Reading a nanobody interface on a response regulator, one mutation at a time

The target is a response regulator receiver domain-containing protein from Ohtaekwangia.

Target sequence: MENTICFFLVDDDADDQEIFSLALQGVKASTRLEFANDGVEAITRIQNDTSFLPHCIFIDLNMPRMNGQQCLQELRKIDRISQVPIVMYSTTVHPQYLKDALHHGATDFIEKPITIEALTESLSKVFHMLKDSFAVITRSVSKS

Starting nanobody, numbered sequentially along the chain: EVQLVESGGGLVQAGGSLRLSCVASGITVRYNWLAWYRQPPGNERDWVATIALISTFYADSVKGRFTVSRDNAKNTLYLQMNSLEPEDTATYYCWDYQNEIWGQGTLVTVSS

Predicted starting complex, target first:
């Protein structure tokens, strides 16, 4: 059983990618981080590398070639990751963005925090949710 | 049937605190995205806060003063309101994203 939780960040900004990496290291847990620079790259990697199965996908809402909502919709068409949590990740939050994300199958939505410490806190919550979900699923299967 | 019932509203002095409750039935609060909205007298409903599965969001006007939370055992959503200002006077509504259902509201009046 693999104990490392793999995060996959889809974000076109190298500085955002580095900030996310630093924040994830602060979680103080066994994690791995993979990147895609845009939605097309993310979709292509998932489609072409069937051994790549992240535990959670983060999608930047505002990307220039394929926006995050389009990326979300395309990823949800891929059966082998249908149960993988997808979290929308944005610098701004409006109620309509939250409604649209849920409608298109997002698991959650995170506003990009101002500080690395705040981002680490958010990522820690995601990490614990992922561990709890795996534990619940495992217990449910063993009772059948 | 899905129902949301708000309570806890009332009259409070500026600088005071109040906690609103939204008791849900027909859904499980743990698994739903839920929100608080408010409607000031003579105005439209404004978004206040949202709680998703693991994340919370706040309108800029309430950040640092309001906290949304849930109690899964009581199937209840809360809004803790601190450092209240007269501008916070409104009818507060609970809303469920998945079913698009509103509660009936609870009135909060903040006096100067």
């Amino acid at each position: 059983m693999e104990n490392t939780i793999c995060f996959f960040l889809v974000d076109d900004d190298a500085d955002d990618q580095e900030i996310f990496s630093l924040a994830l290291q602060g979680v103080k847990a066994s994690t791995r981080l993979e990147f895609a620079n845009d939605g097309v790259e993310a979709i292509t990697r998932i489609q072409n590398d069937t051994s790549f199965l992240p535990h959670c996908i983060f999608i930047d809402l505002n990307m220039p070639r394929m926006n995050g909502q389009q990326c979300l919709q395309e990823l949800r068409k891929i059966d082998r990751i249908s149960q993988v949590p997808i979290v929308m990740y944005s610098t701004t939050v409006h109620p309509q963005y939250l409604k649209d994300a849920l409608h298109h199958g997002a698991t959650d939505f995170i506003e990009k925090p101002i500080t690395i410490e705040a981002l680490t806190e958010s990522l820690s919550k995601v990490f614990h949710m992922l561990k709890d979900s795996f534990a619940v699923i495992t217990r449910s299967v063993s009772k059948s | 049937e899905v129902q949301l019932v708000e309570s806890g509203g009332g009259l409070v002095q500026a600088g005071g605190s109040l906690r609103l409750s939204c008791v849900a039935s027909g859904i499980t609060v743990r698994y739903n995205w839920l929100a608080w909205y408010r409607q000031p007298p003579g105005n439209e409903r404004d978004w206040v806060a949202t709680i998703a599965l693991i994340s919370t969001f706040y309108a800029d006007s309430v950040k640092g003063r309001f906290t949304v939370s849930r109690d899964n055992a009581k199937n209840t959503l809360y809004l803790q309101m601190n450092s209240l200002e007269p501008e916070d006077t409104a009818t507060y509504y609970c809303w469920d994203y998945q079913n698009e259902i509103w509660g009936q509201g609870t009135l909060v009046t903040v006096s100067s």

Every structure and every binding effect described here is computed; none has been measured.

1. The starting design is the first reference. In its CDR2 loop, I54 forms a backbone hydrogen bond to the target's D108 and rests its side chain against K125, V126 and M129. What happens with I54->D, which swaps a greasy side chain for a short, negatively charged one? Predicted affinity decreases, and the reference stays as it is. D54 keeps only a contact with K125; the backbone bond and the contacts with V126 and M129 are gone. The opposite charge of K125 does not make up for this, probably because a charged group sits poorly beside greasy V126 and M129.

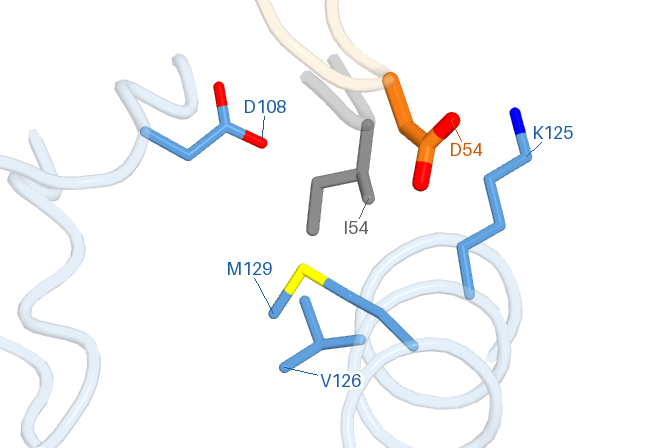
Close-up of I54->D near the target's D108, K125, V126 and M129, with the old side chain in gray, the new one in orange and the target's residues in blue. The close-ups each come from a single predicted structure, whose polar contacts are dashed; some don't hold up in repeat predictions, and the text doesn't count them.

2. Take the same I54, with the same contacts, and try I54->V. This side chain is still greasy and branched, but one carbon shorter. Does the trim matter? By the score, the variant is superior, so V54 is carried forward in the new reference. V54 keeps the backbone hydrogen bond to D108 and the contacts with K125, V126 and M129, and it adds one with I110. A compact, uncharged side chain seems to suit this mostly greasy patch, though the contacts alone show only a small difference.

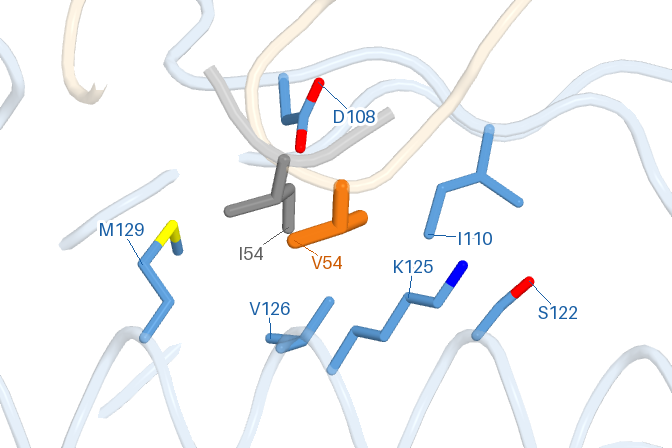
Close-up of I54->V, with the target's D108, I110, K125, V126 and M129 among the residues drawn.

3. In CDR1, the reference's W33 lies against the target's L98, L102, T107, D108 and F109, and its side chain hydrogen-bonds to the backbone of T107. How does the interface respond to W33->H, a smaller and more polar ring? The modelled interaction gets much weaker, and W33 stays. The model finds no reliable placement for H33, so its new contacts cannot be described. A likely reason is that histidine offers less greasy surface to L98 and L102 than tryptophan does.

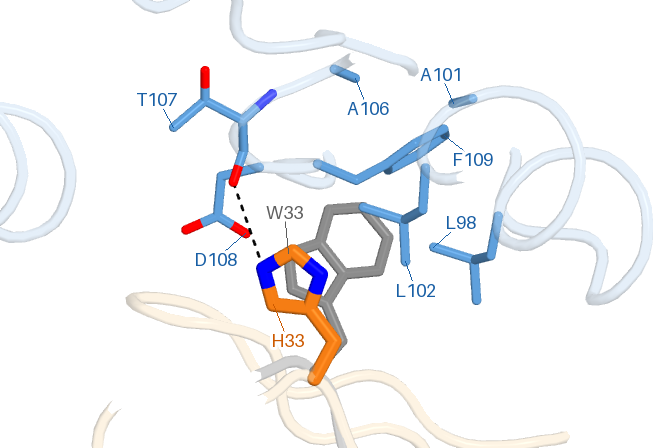
Close-up of W33->H, with the target's L98, L102, T107, D108 and F109 among the residues drawn.

4. Now two mutations arrive together: L53->I+Y97->I. In CDR2, L53 makes a backbone hydrogen bond to D108 and touches T107, D108, M129 and I137 of the target. In CDR3, Y97 lies against K99, L98 and L102. Can two isoleucines do the work of a leucine and a tyrosine? Predicted affinity increases, and both changes enter the reference. I53 keeps its backbone bond and its contact with M129, while I97 keeps K99 and L102 and gains a backbone hydrogen bond to H103. Nearby, the binder's E100 now forms a salt bridge with K99 and touches H103, and S55 gains a hydrogen bond to D108. These new polar links may explain the gain, but the pair was tried only as a pair, so neither mutation can be credited alone.

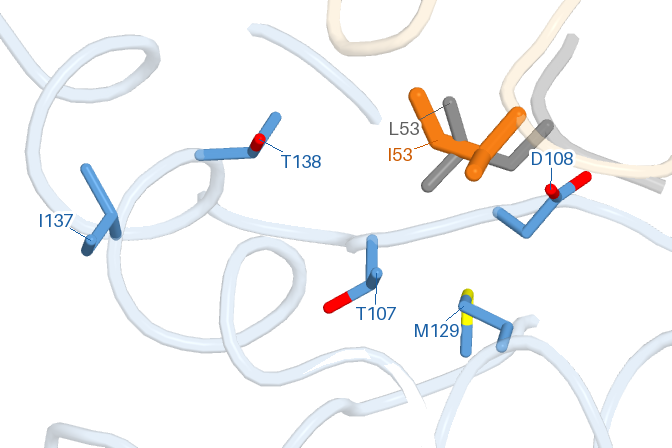
Close-up of L53->I, from the variant that also carries Y97->I, with the target's T107, D108, M129 and I137 among the residues drawn.

5. S55, in CDR2, uses its small side chain to hydrogen-bond to the target's D108 and to the backbone of F109. What if S55->V replaces the hydroxyl with a greasy group of similar size? Predicted affinity is far lower, and the serine is retained. V55 has no dependable modelled position. Valine's side chain cannot form hydrogen bonds, which probably accounts for much of the loss.

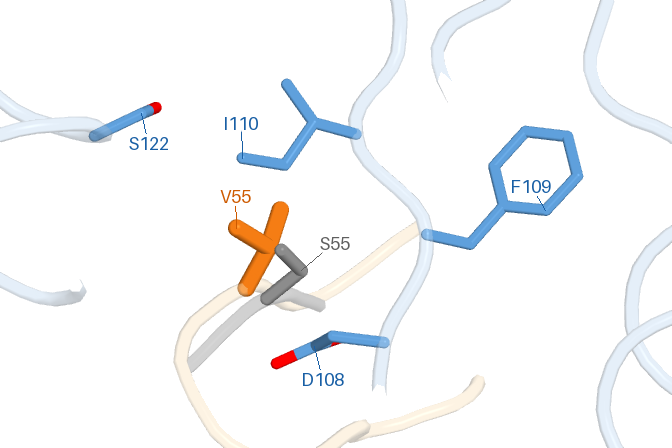
Close-up of S55->V, with the target's D108, F109, I110 and S122 drawn.

6. Back to position 54, where V54 in the reference has a backbone hydrogen bond to D108 and touches K125 and M129. Would a long, positively charged side chain, V54->R, reach more of the target? The variant is inferior by a wide margin, and V54 remains. R54 keeps the backbone bond and M129 but loses K125, while I53 loses M129 and S55 loses its bond to D108. As with aspartate earlier, a charge appears unwelcome in this patch, and here it also has the same sign as K125.

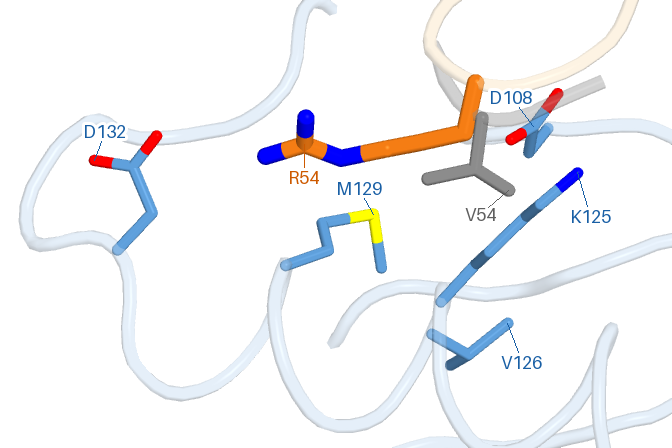
Close-up of V54->R, with the target's D108, K125, V126 and M129 among the residues drawn.

7. In CDR3, the reference's E100 forms a salt bridge with the target's K99 and lies against H103. What does E100->V, which removes the charge, do to the prediction? The modelled interaction becomes far weaker, so E100 is kept. V100 has no lasting contact with the target, and the neighbouring I97 loses its backbone hydrogen bond to H103. The simplest inference is that valine has no charge with which to pair with K99.

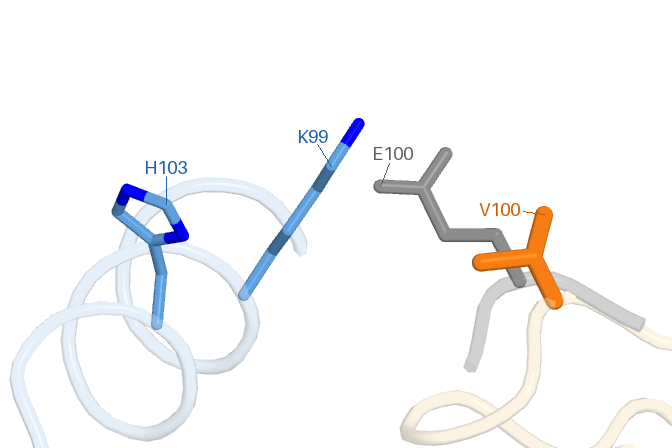
Close-up of E100->V beside the target's K99 and H103.

8. Consider A52->L+Q98->F, two larger, greasier side chains. In CDR2, A52 only grazes the target's D108; in CDR3, Q98 lies against L102. Does extra greasy surface help? Predicted affinity falls sharply, and neither mutation is adopted. Yet L52 now touches D108 and F109, F98 still meets L102, and the binder's Y31 and W33 pick up contacts with the target's A135 and R139. On the other side of the ledger, I97 loses its hydrogen bond to H103 and E100 loses its contact there. Added bulk may disturb the CDR3 contacts, but the pair does not show which mutation is responsible.

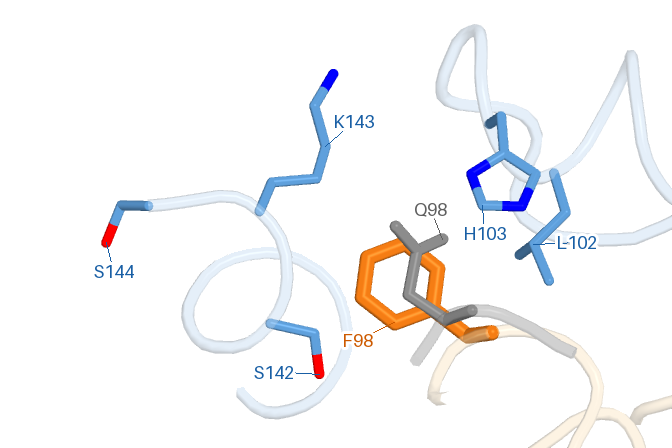
Close-up of Q98->F, from the variant that also carries A52->L, with the target's L102 and H103 among the residues drawn.

9. S55 comes up again, with its side-chain hydrogen bonds to D108 and the backbone of F109. This time the mutation is S55->L, longer than valine and better able to reach greasy neighbours. Is reach enough? By the score, the variant is far inferior, and S55 stays. L55 does touch more of the target, namely D108, I110, S122 and K125, but both of the serine's hydrogen bonds vanish. As with valine, losing the hydroxyl is the probable cost.

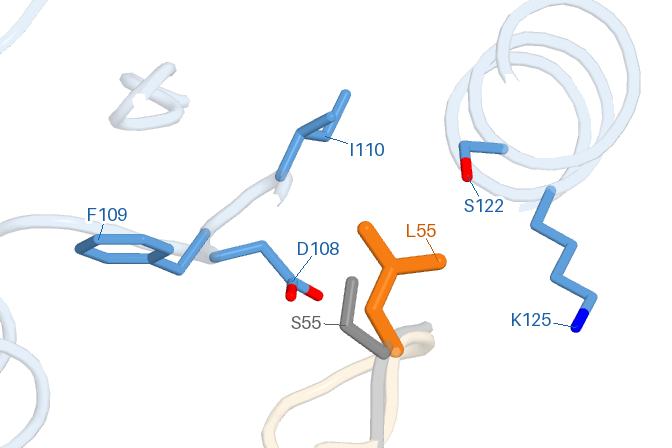
Close-up of S55->L, with the target's D108, F109, I110, S122 and K125 drawn.

10. T50, in CDR2, rests on the target's L98. Since L98 is greasy, how does T50->L fare? Predicted affinity drops steeply, and T50 is kept. L50 still lies against L98, so the local contact does not explain the result. What disappears is in CDR3: the hydrogen bond from I97 to H103 and both of E100's contacts, with K99 and H103. Leucine's greater bulk may push that arrangement out of place.

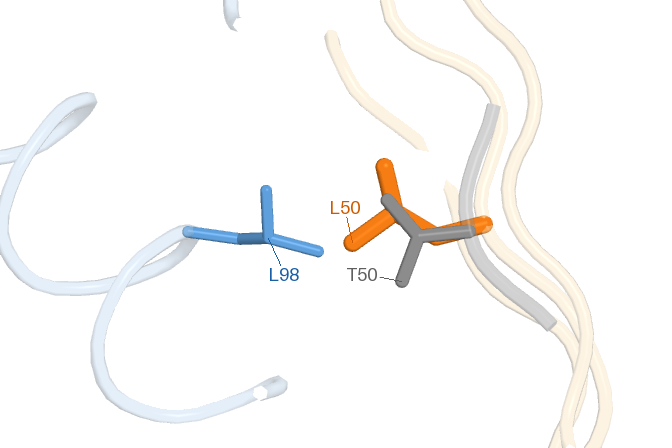
Close-up of T50->L beside the target's L98.

11. F57, also in CDR2, sets its ring against the target's V93, L98 and F109. F57->Y keeps the ring and adds one hydroxyl. Does that extra polar group pay off? The modelled interaction is much weaker, and F57 stays in the reference. This is surprising from the contacts, because Y57 keeps all three neighbours and gains side-chain hydrogen bonds to the backbone of F109, I110 and E111. One possible reason is the cost of placing a polar hydroxyl in greasy surroundings, but the contacts do not show it.

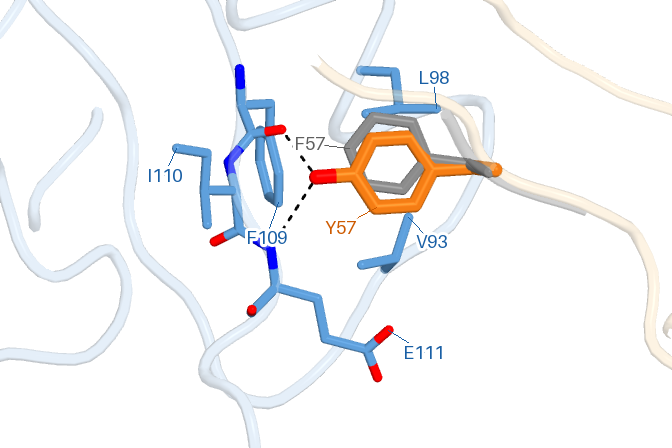
Close-up of F57->Y, with the target's V93, L98, F109, I110 and E111 drawn.

12. The next variant joins A52->M+I53->P. A52 grazes D108, while I53 holds a backbone hydrogen bond to D108 and touches M129. What do a long, flexible side chain and a rigid proline do side by side? Predicted affinity is far lower, and A52 and I53 both stay. M52 gains contacts with D108 and F109, but P53 has only faint ones with T107, D108 and M129, and the backbone bond is gone. In CDR3, the salt bridge between E100 and K99 is lost too. Those missing polar links plausibly outweigh the methionine's gains, though the two mutations cannot be separated.

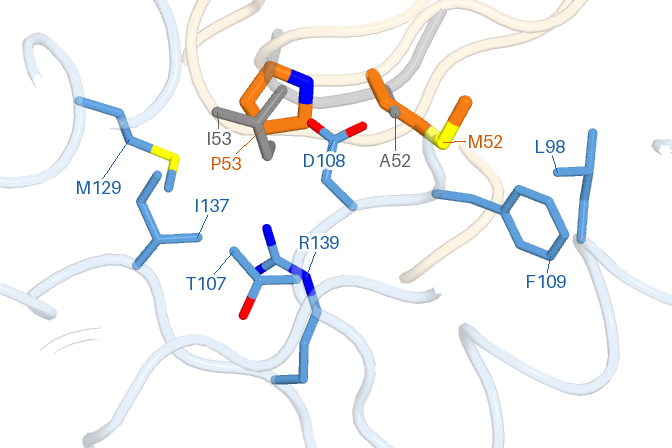
Close-up of A52->M+I53->P, with the target's T107, D108, F109 and M129 among the residues drawn.

13. What if S55->L is accompanied by a change in CDR1, as Y31->R+S55->L? Y31 has no steady contact with the target, and S55 makes its usual two side-chain hydrogen bonds. The variant scores far below the reference, which is unchanged. R31 finds no steady contact either. L55 touches D108, I110, S122 and K125 and has a backbone hydrogen bond to D108, but the serine's side-chain bonds are gone. S55->L alone gave a similarly large drop, so it may account for this one, leaving the effect of Y31->R unknown.

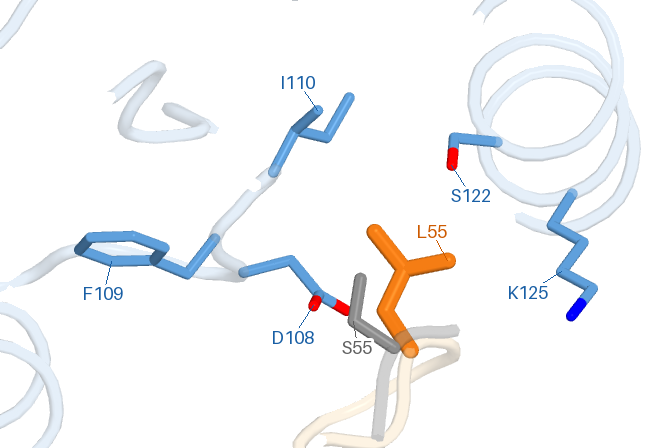
Close-up of S55->L, from the variant that also carries Y31->R, with the target's D108, F109, I110, S122 and K125 drawn.

14. Two CDR2 positions change in I53->V+F57->P. I53 has its backbone bond to D108 and its contact with M129; F57 has its ring against V93, L98 and F109. Can the loop absorb a slight trim and the loss of an aromatic ring? Predicted affinity decreases greatly, and I53 and F57 are retained. Neither new residue has a trustworthy position in the model. The missing ring is a likely contributor, since proline offers much less greasy surface, but the share due to I53->V stays unknown.

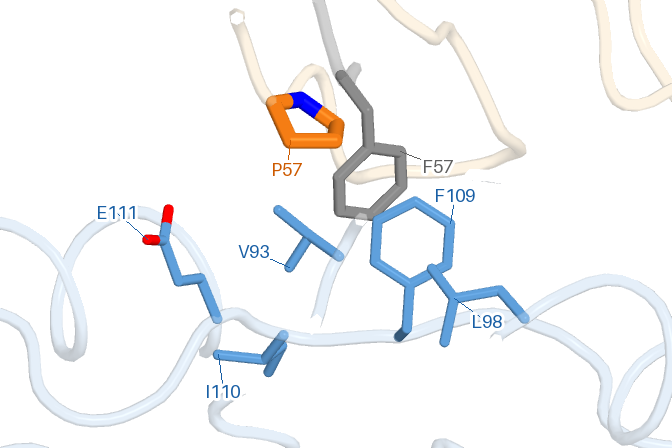
Close-up of F57->P, from the variant that also carries I53->V, with the target's V93, L98 and F109 among the residues drawn.

15. T50 rests on L98 and Q98 on L102. In T50->V+Q98->R, the first residue loses its hydroxyl and the second becomes positively charged. How much changes? The variant is inferior by the score, though not as drastically as many others, and the reference holds. V50 still touches L98 and R98 still touches L102, so the contacts offer no explanation, nor do they tell the two mutations apart.

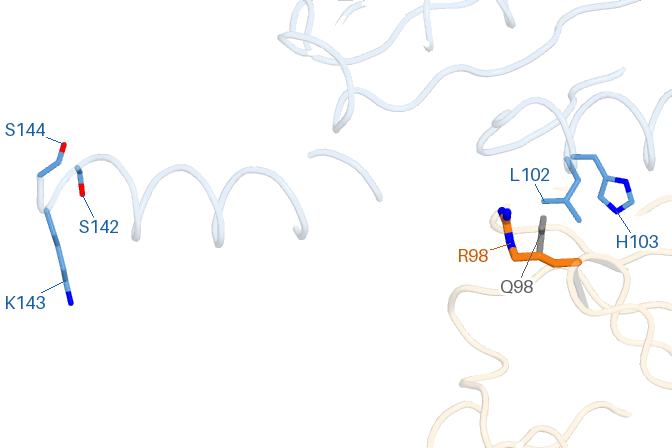
Close-up of Q98->R, from the variant that also carries T50->V, with the target's L102 and H103 among the residues drawn.

16. Finally, CDR1 carries R30->G+Y31->F. R30 forms a salt bridge with the target's D132, while Y31 has no steady contact. What follows when the charge goes and the tyrosine loses its hydroxyl? Predicted affinity is far lower, and both original residues stay. G30 touches nothing steadily, F31 only brushes V136, and in CDR3 the contacts of I97 and E100 with H103 are lost. Losing the charge that pairs with D132 is the likeliest cause, though Y31->F cannot be ruled out.

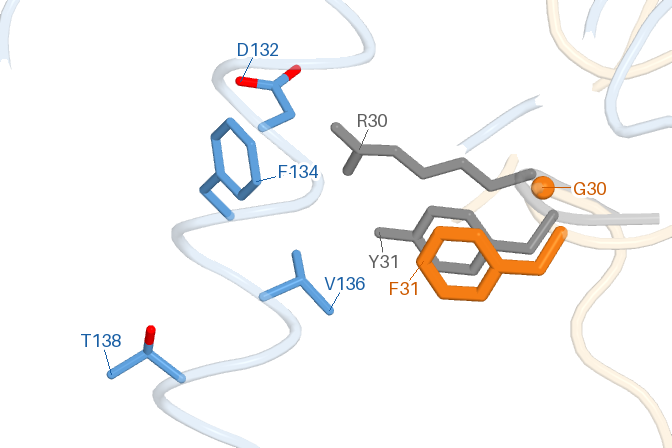
Close-up of R30->G+Y31->F, with the target's D132 and V136 among the residues drawn.

The overall best is therefore the reference carrying L53->I, I54->V and Y97->I, with a predicted affinity far higher than the starting design's.

Best design: EVQLVESGGGLVQAGGSLRLSCVASGITVRYNWLAWYRQPPGNERDWVATIAIVSTFYADSVKGRFTVSRDNAKNTLYLQMNSLEPEDTATYYCWDIQNEIWGQGTLVTVSS

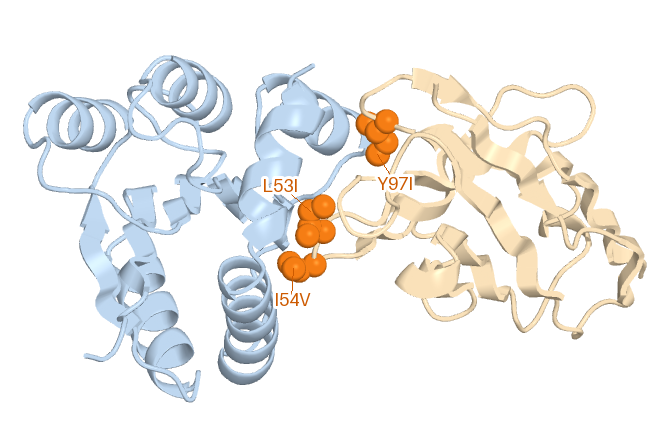
The whole final complex, with the target in pale blue, the binder in pale orange and the side chains that differ from the start as orange spheres.

What does this target want from a binder? The predictions favor a greasy core with well-placed polar links around it. At position 33 they favor tryptophan, against L98 and L102, over histidine. At 57 they favor phenylalanine, against V93, L98 and F109; even tyrosine scores far lower. At 54 they favor a compact, uncharged side chain, with valine ahead of isoleucine and either charge unfavorable. At 55 they favor serine, whose hydrogen bonds to D108 and F109 neither valine nor leucine replaces.

Charge helps where it has a partner: E100 with K99, and probably R30 with D132. Isoleucine at 53 and 97 is favored as a pair, with the individual shares unknown. At 50, threonine is favored over leucine. Changes at 52 and 98 were tried only in combinations that scored lower, so advice there is tentative: keep alanine and glutamine. Above all, avoid counting contacts as if each were a gain, because several variants here touch more of the target and are still predicted to bind less well.